Interviewer: What surface does the binder cover?

Designer: An antibody Fv covers a mostly helical patch of a cyanobacterial PBS lyase, where leucines lie among charged side chains. All structures and outcomes here are computed, not measured.

Interviewer: Numbering is sequential along each chain. The target is: MNILDRQSDSEKLQHLSDFHPYKPMRPSERLRYLLELRHFLSDWTIACCFHLARQEQWSLTAEQILASLRSPTGFVREAVLAYLRVASPRTLRELLPLLRNDPDRLVATQVTQLMAELGLNSQPRRAV
The starting design is: VH: QVQLQQSGAELVRPGTSVKISCKASGYTSDDDSFGWVKQRPGHGLEWIGDIYPENGKTNYNEKFKGKATLTADTSSSTAYMQLSSLTSEDSAVYFCATGLLFLDYWGQGTTLTVSS VL: DIQMTQSSSSFSVSLGDRTTITCKASEDVGFFYAWFQQKPGNAPRLLISGANKLRTGVPSRFSGSGSGKDYTLSITSLQTEDVATYYCQQNKSYPYTFGGGTKLEIK

This is the structural model for those sequences.
Amino acid sequence: MNILDRQSDSEKLQHLSDFHPYKPMRPSERLRYLLELRHFLSDWTIACCFHLARQEQWSLTAEQILASLRSPTGFVREAVLAYLRVASPRTLRELLPLLRNDPDRLVATQVTQLMAELGLNSQPRRAV
Amino acid sequence: QVQLQQSGAELVRPGTSVKISCKASGYTSDDDSFGWVKQRPGHGLEWIGDIYPENGKTNYNEKFKGKATLTADTSSSTAYMQLSSLTSEDSAVYFCATGLLFLDYWGQGTTLTVSS
Amino acid sequence: DIQMTQSSSSFSVSLGDRTTITCKASEDVGFFYAWFQQKPGNAPRLLISGANKLRTGVPSRFSGSGSGKDYTLSITSLQTEDVATYYCQQNKSYPYTFGGGTKLEIK
């Protein structure tokens, strides 16, 4: 069981580095590198990477974001959306409508709330 | 508005390599990928792969792995595709295109003719 | 791989008529699909992106819809400039795939 949400930032990053200690890297670089290996990671670990990046305000690449937004697992998609809300409003605006009818109820609720916050309502505009 | 300008037509012999360029202008976002598409008569459009210049990550259609090599130079806003070990099956028009997830902007295409 | 199948390779349609081009995916791709228009000698042009979003500069007579594995492009008042080949594409998962294309001709 991953404990990243309960640990200090240094402890969270040390925990992640224990999986892939190729060479000395800054914590943000280690997190990005870990996500390059994401198909070997559990969904929970992937979500933790996005939560940590959100908390620390570390940037992730568009490729890493898109790859995880396509996850079949709802809590991974939820973590990506939470990250984007803080880190990349432009990307959020483009991608958020793709998840409007998301089959995961928590994701669907999150999408509805975020679309309202951003003024991206799906309702047709009324004639003025 | 983004414009993509591709390198010119190529006439080459089998067994050689070619490198096609795709230069973006008029847009400054580094988040977008460059995708590459092959078009032959009777085969429609085939997605070859893409590259994210931000981190250099490439994704290839397995059919083109070992055939195509995608690179990018962020300083010049230029993407490249190298095609190796050319055969007549590689004769086609090759397009580059760019966008975050959807291919919003397309180059004019590069015609490659491989003949003996 | 997800296959995208356009069962009709060509149509002949009268000016001003409504026409529908269909695309069937081998699995449900949700909103992760697009429609492209290609005229002879030109690159493809993105018409409809995910969530059936009409792209900037595309006439409002074009629209997209989808249900289950079936996706459609509709043109409600066919114009001469709509003569082209139309491709669907999925971008839900790699490799991205295109349909075989549907050529639209005017009688």

The first trial is heavy-chain D32E, in CDR-H1, where aspartate forms a salt bridge with target R90. What happens?

Designer: It is far inferior by the score, with no reliable predicted pose. The charge is unchanged, so the extra length may fit poorly.

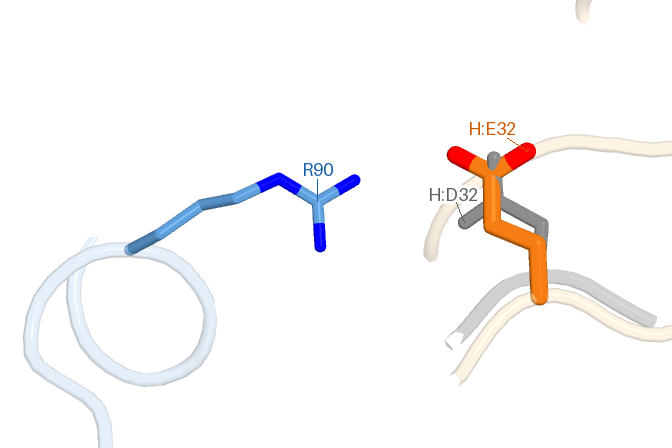
Heavy-chain D32E overlaid on the earlier pose near target R90, with the old side chain gray, the new orange and target residues blue. The close-ups each come from a single predicted structure, whose polar contacts are dashed; the text counts only contacts that most of the models share.

Interviewer: What about heavy-chain Y52F? This CDR-H2 tyrosine rests against target A62, E63 and L66.

Designer: The score rates it superior, making it the baseline, our running best. Phenylalanine keeps E63 and L66, and the light-chain N91 backbone gains a hydrogen bond to target R70, though heavy-chain D32 loses its salt bridge. The hydroxyl appears dispensable.

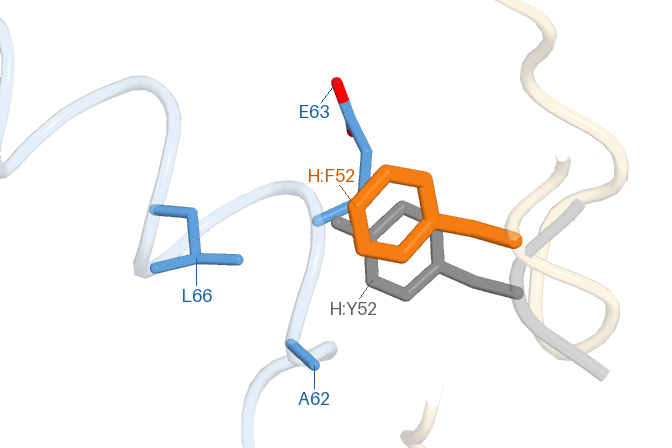
Heavy-chain Y52F with target A62, E63 and L66.

Interviewer: Next come heavy-chain D31N and light-chain K53R. The aspartate touches target A62, while the CDR-L2 lysine grazes E94.

Designer: The pair is far inferior by the score and cannot be placed confidently. Losing the negative charge may matter, but the two effects are inseparable.

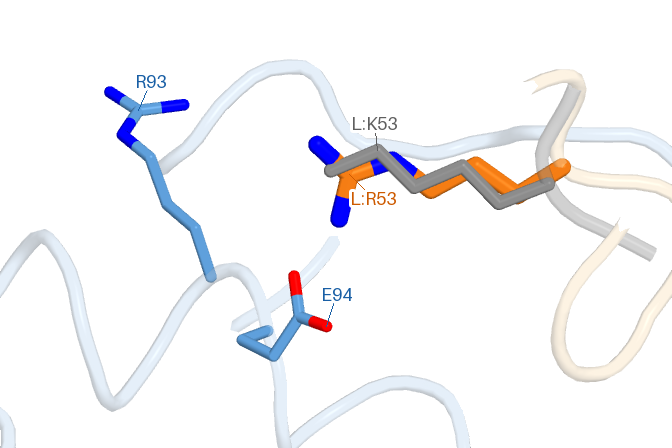
Light-chain K53R overlaid on the earlier pose near target R93 and E94.

Interviewer: And light-chain G50M, where a CDR-L2 glycine just brushes target L98?

Designer: By the score it falls far below the baseline, without a dependable pose. There may be no room for a side chain.

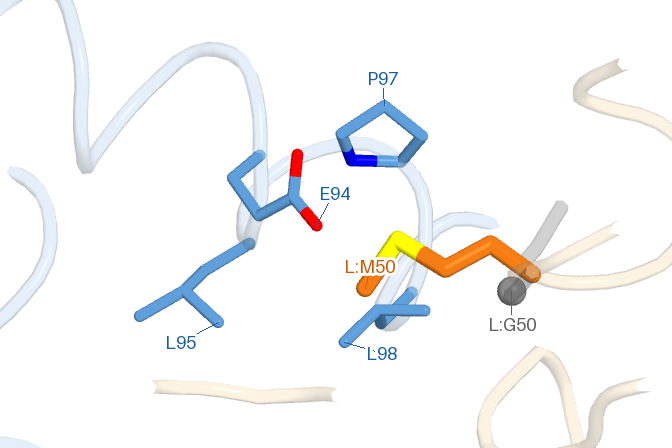
Light-chain G50M overlaid on the earlier pose near target E94, L95, P97 and L98.

Interviewer: Now heavy-chain D31N joins heavy-chain F102V. D31 contacts target A62, and F102, in CDR-H3, lies against L98.

Designer: This is far inferior by the score, and its placement is uncertain. Valine would cover less of L98. D31N appears in two losing pairs, which makes it suspect without isolating it.

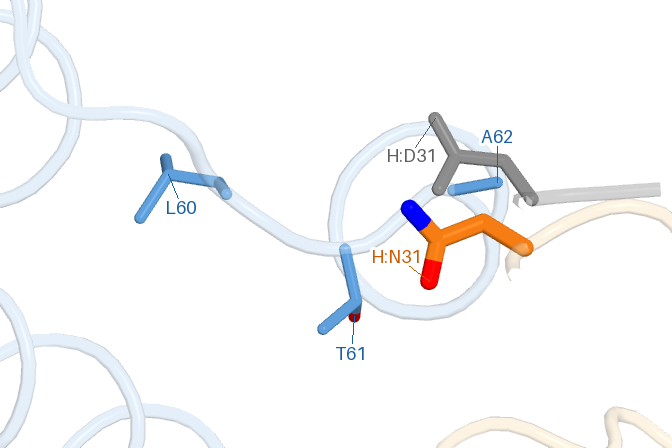
Heavy-chain D31N overlaid on the earlier pose near target L60, T61 and A62.

Interviewer: How does light-chain G50F fare, replacing that glycine beside target L98?

Designer: The score marks it far inferior, and no trustworthy pose emerges. A rigid ring fares like flexible methionine, suggesting a shortage of space.

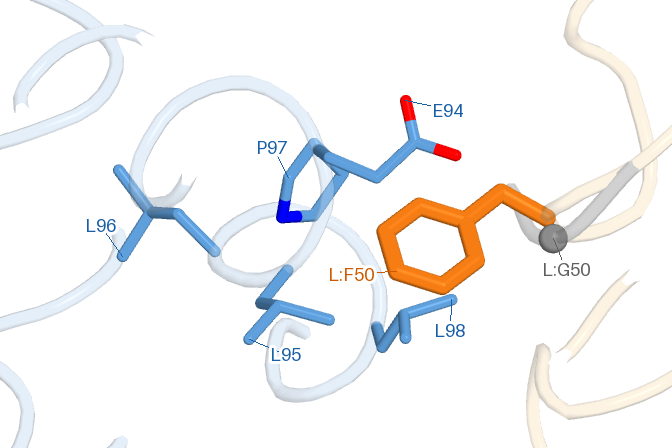
Light-chain G50F overlaid on the earlier pose near target E94, L95, P97 and L98.

Interviewer: Heavy-chain F52M replaces the ring lying on target E63 and L66. The result?

Designer: Far inferior by the score, with the pose unresolved. Methionine is also hydrophobic, so this spot probably needs a flat aromatic face.

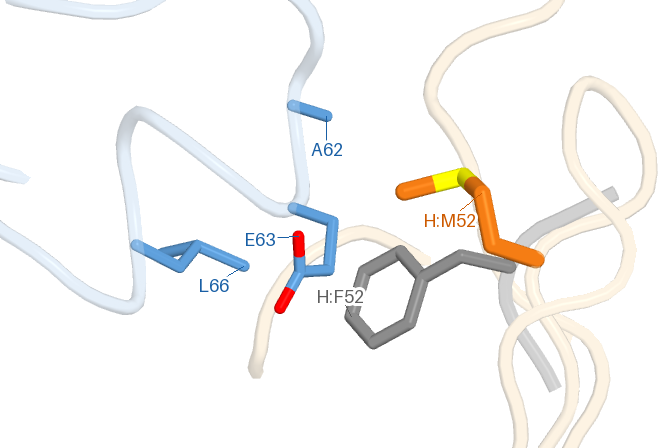
Heavy-chain F52M overlaid on the earlier pose near target A62, E63 and L66.

Interviewer: Take heavy-chain F52W with light-chain N52D. The phenylalanine covers target E63 and L66, and the asparagine hardly reaches R125.

Designer: Together they are superior by the score and become the baseline. Tryptophan spans A62, E63 and L66, while aspartate forms salt bridges with target R100 and R125. The broader ring, the complementary charge or both could be responsible.

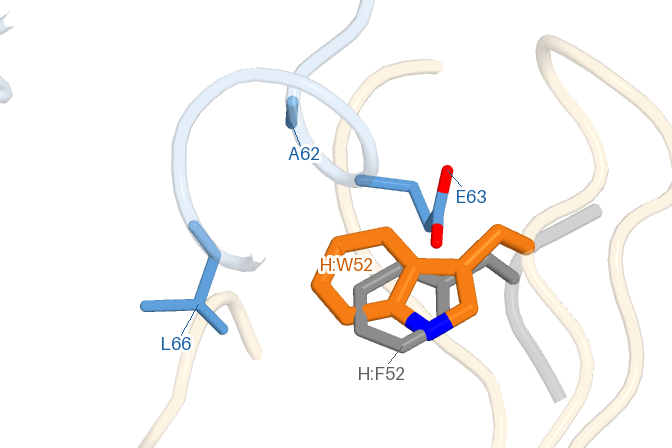
Heavy-chain F52W with target A62, E63 and L66.

Interviewer: What of heavy-chain E54M with light-chain F32L? The glutamate touches target T61 and hydrogen-bonds to the A62 backbone, and the CDR-L1 phenylalanine meets L98.

Designer: The score puts this far below the baseline, with no convincing pose. Methionine cannot replicate that hydrogen bond, and leucine offers less surface. Either loss might explain it.

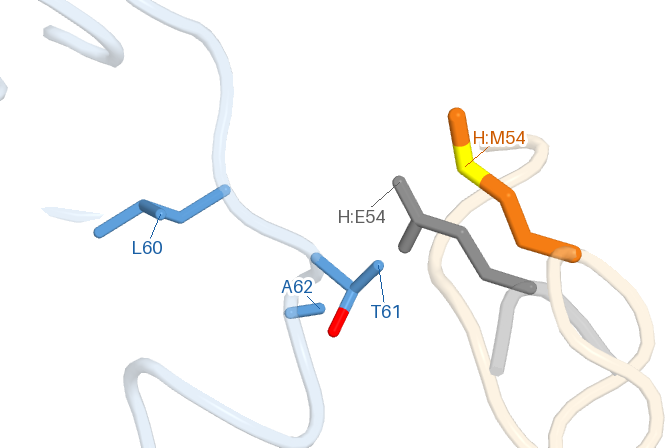
Heavy-chain E54M overlaid on the earlier pose near target L60, T61 and A62.

Interviewer: Then light-chain F31V and G50W. F31 lies against target L98, R100 and R125, while G50 skims L98 and R100.

Designer: That variant is far inferior by the score and has no reliable placement. Tryptophan fits the suspected crowding at position 50, although losing the F31 ring may also hurt.

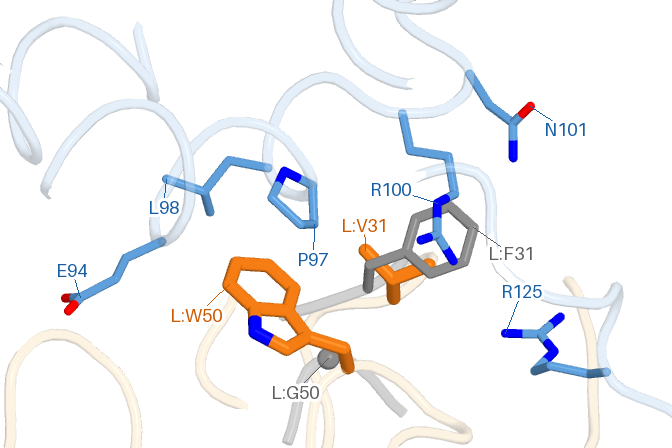
Light-chain F31V and G50W overlaid on the earlier pose near target L98, R100 and R125.

Interviewer: Suppose heavy-chain D31E accompanies light-chain K53R. D31 touches target A62, and K53 now forms a salt bridge with E94.

Designer: This proves superior by the score, so both edits enter the baseline. Glutamate hydrogen-bonds to target T91, arginine keeps the E94 bridge, and light-chain F32 gains target L69 and R70. Glutamate's reach may help, though neither edit is isolated. K53R is tolerable here, adding to the suspicion of D31N.

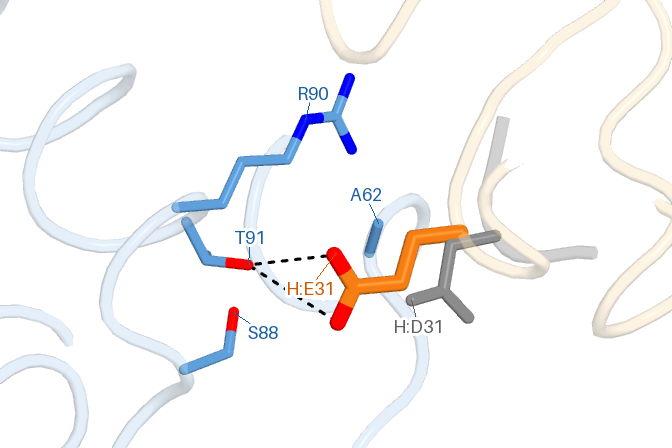
Heavy-chain D31E with target A62, S88, R90 and T91.

Interviewer: How about light-chain F32W and N91V? F32 contacts target L69, R70 and L98, and N91, in CDR-L3, hydrogen-bonds to R70 through its backbone.

Designer: Superior by the score, this pair becomes the baseline. Tryptophan touches L66, R70 and L98 and hydrogen-bonds to the L98 backbone. Valine retains the R70 bond, which needs no particular side chain. The indole's breadth and NH donor plausibly help, but valine may contribute too.

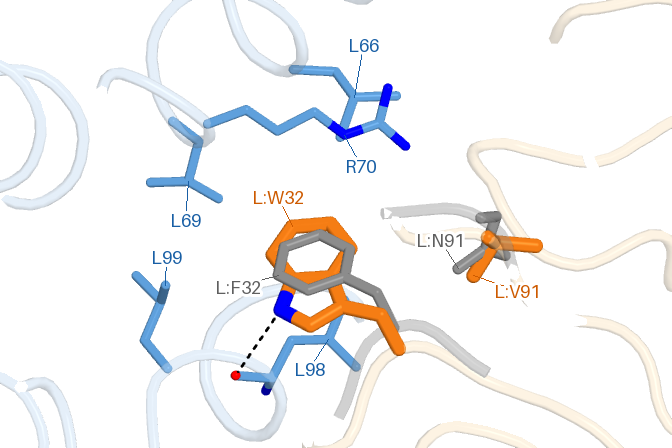
Light-chain F32W and N91V with target L66, L69, R70, L98 and L99.

Interviewer: Consider heavy-chain D30T with light-chain F31Y. D30 has no consistent target contact, and F31 rests on target L98 and R100.

Designer: The score is essentially unchanged, so the baseline stays. Threonine makes no lasting contact either. Tyrosine preserves the packing and adds a hydrogen bond to target N101, which may merely replace one to water.

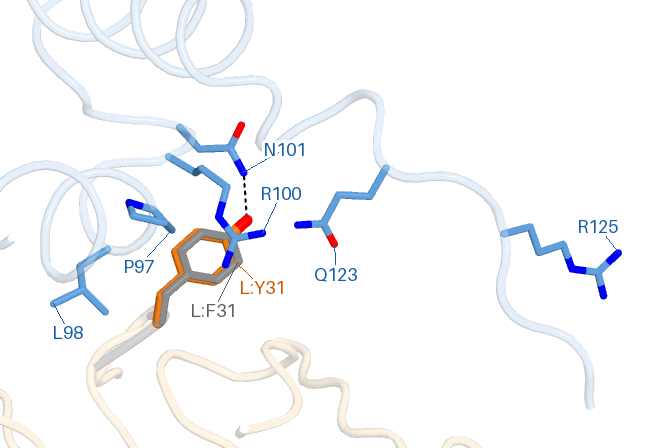
Light-chain F31Y with target L98, R100 and N101.

Interviewer: And light-chain K92L, where lysine only grazes target R70?

Designer: It is about level by the score and is not kept. Leucine also just grazes R70, so this side chain probably matters little.

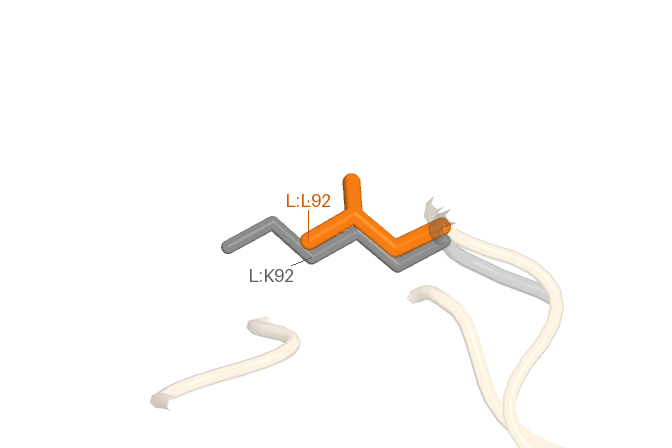
Light-chain K92L, with no target residue close enough to draw.

Interviewer: What about light-chain F31Y with S93K? F31 lies on target L98 and R100, while S93 lacks a stable contact.

Designer: By the score, it roughly ties the baseline, which stands. Tyrosine again bonds to N101 and also touches R125, while lysine finds no steady partner. The added contacts bring no evident benefit.

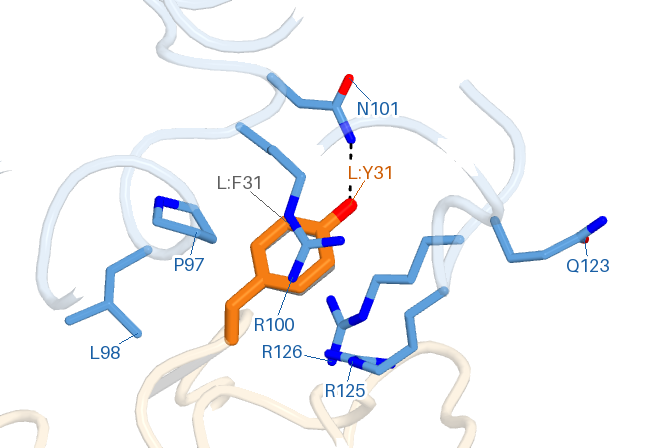
Light-chain F31Y with target L98, R100, N101 and R125.

Interviewer: Which design is best overall?

Designer: The one carrying heavy-chain D31E and Y52W with light-chain F32W, N52D, K53R and N91V. It is far superior to the start by the score, with a confidently predicted interface. Its sequence is: VH: QVQLQQSGAELVRPGTSVKISCKASGYTSDEDSFGWVKQRPGHGLEWIGDIWPENGKTNYNEKFKGKATLTADTSSSTAYMQLSSLTSEDSAVYFCATGLLFLDYWGQGTTLTVSS VL: DIQMTQSSSSFSVSLGDRTTITCKASEDVGFWYAWFQQKPGNAPRLLISGADRLRTGVPSRFSGSGSGKDYTLSITSLQTEDVATYYCQQVKSYPYTFGGGTKLEIK

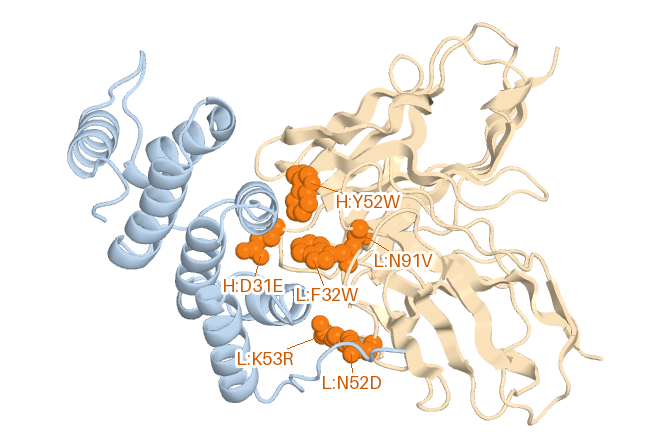
The final complex, with the target pale blue, the binder pale orange and side chains differing from the start as orange spheres.

Interviewer: What does this target want from a binder?

Designer: The predictions favor aromatic and aliphatic cover for its leucines. Heavy-chain W52 lies over target A62, E63 and L66, light-chain W32 spans L66, R70 and L98, and light-chain F31 meets L98 and R100. Heavy-chain L100, L101 and F102 collectively cover L66, L95 and L98.

Around that core, they favor complementary charges: heavy-chain E31 and D32 for target R90, light-chain D52 for R100, and light-chain R53 and R55 for E94. Hydrogen bonds link heavy-chain E54 to the target A62 backbone, and light-chain Y96 and the V91 backbone to R70.

They disfavor bulk at light-chain 50, glutamate at heavy-chain 32 and methionine at heavy-chain 52. Less certainly, since the evidence comes from paired edits, they favor keeping the acids at heavy-chain 31 and 54 and the rings at heavy-chain 102 and light-chain 31 and 32.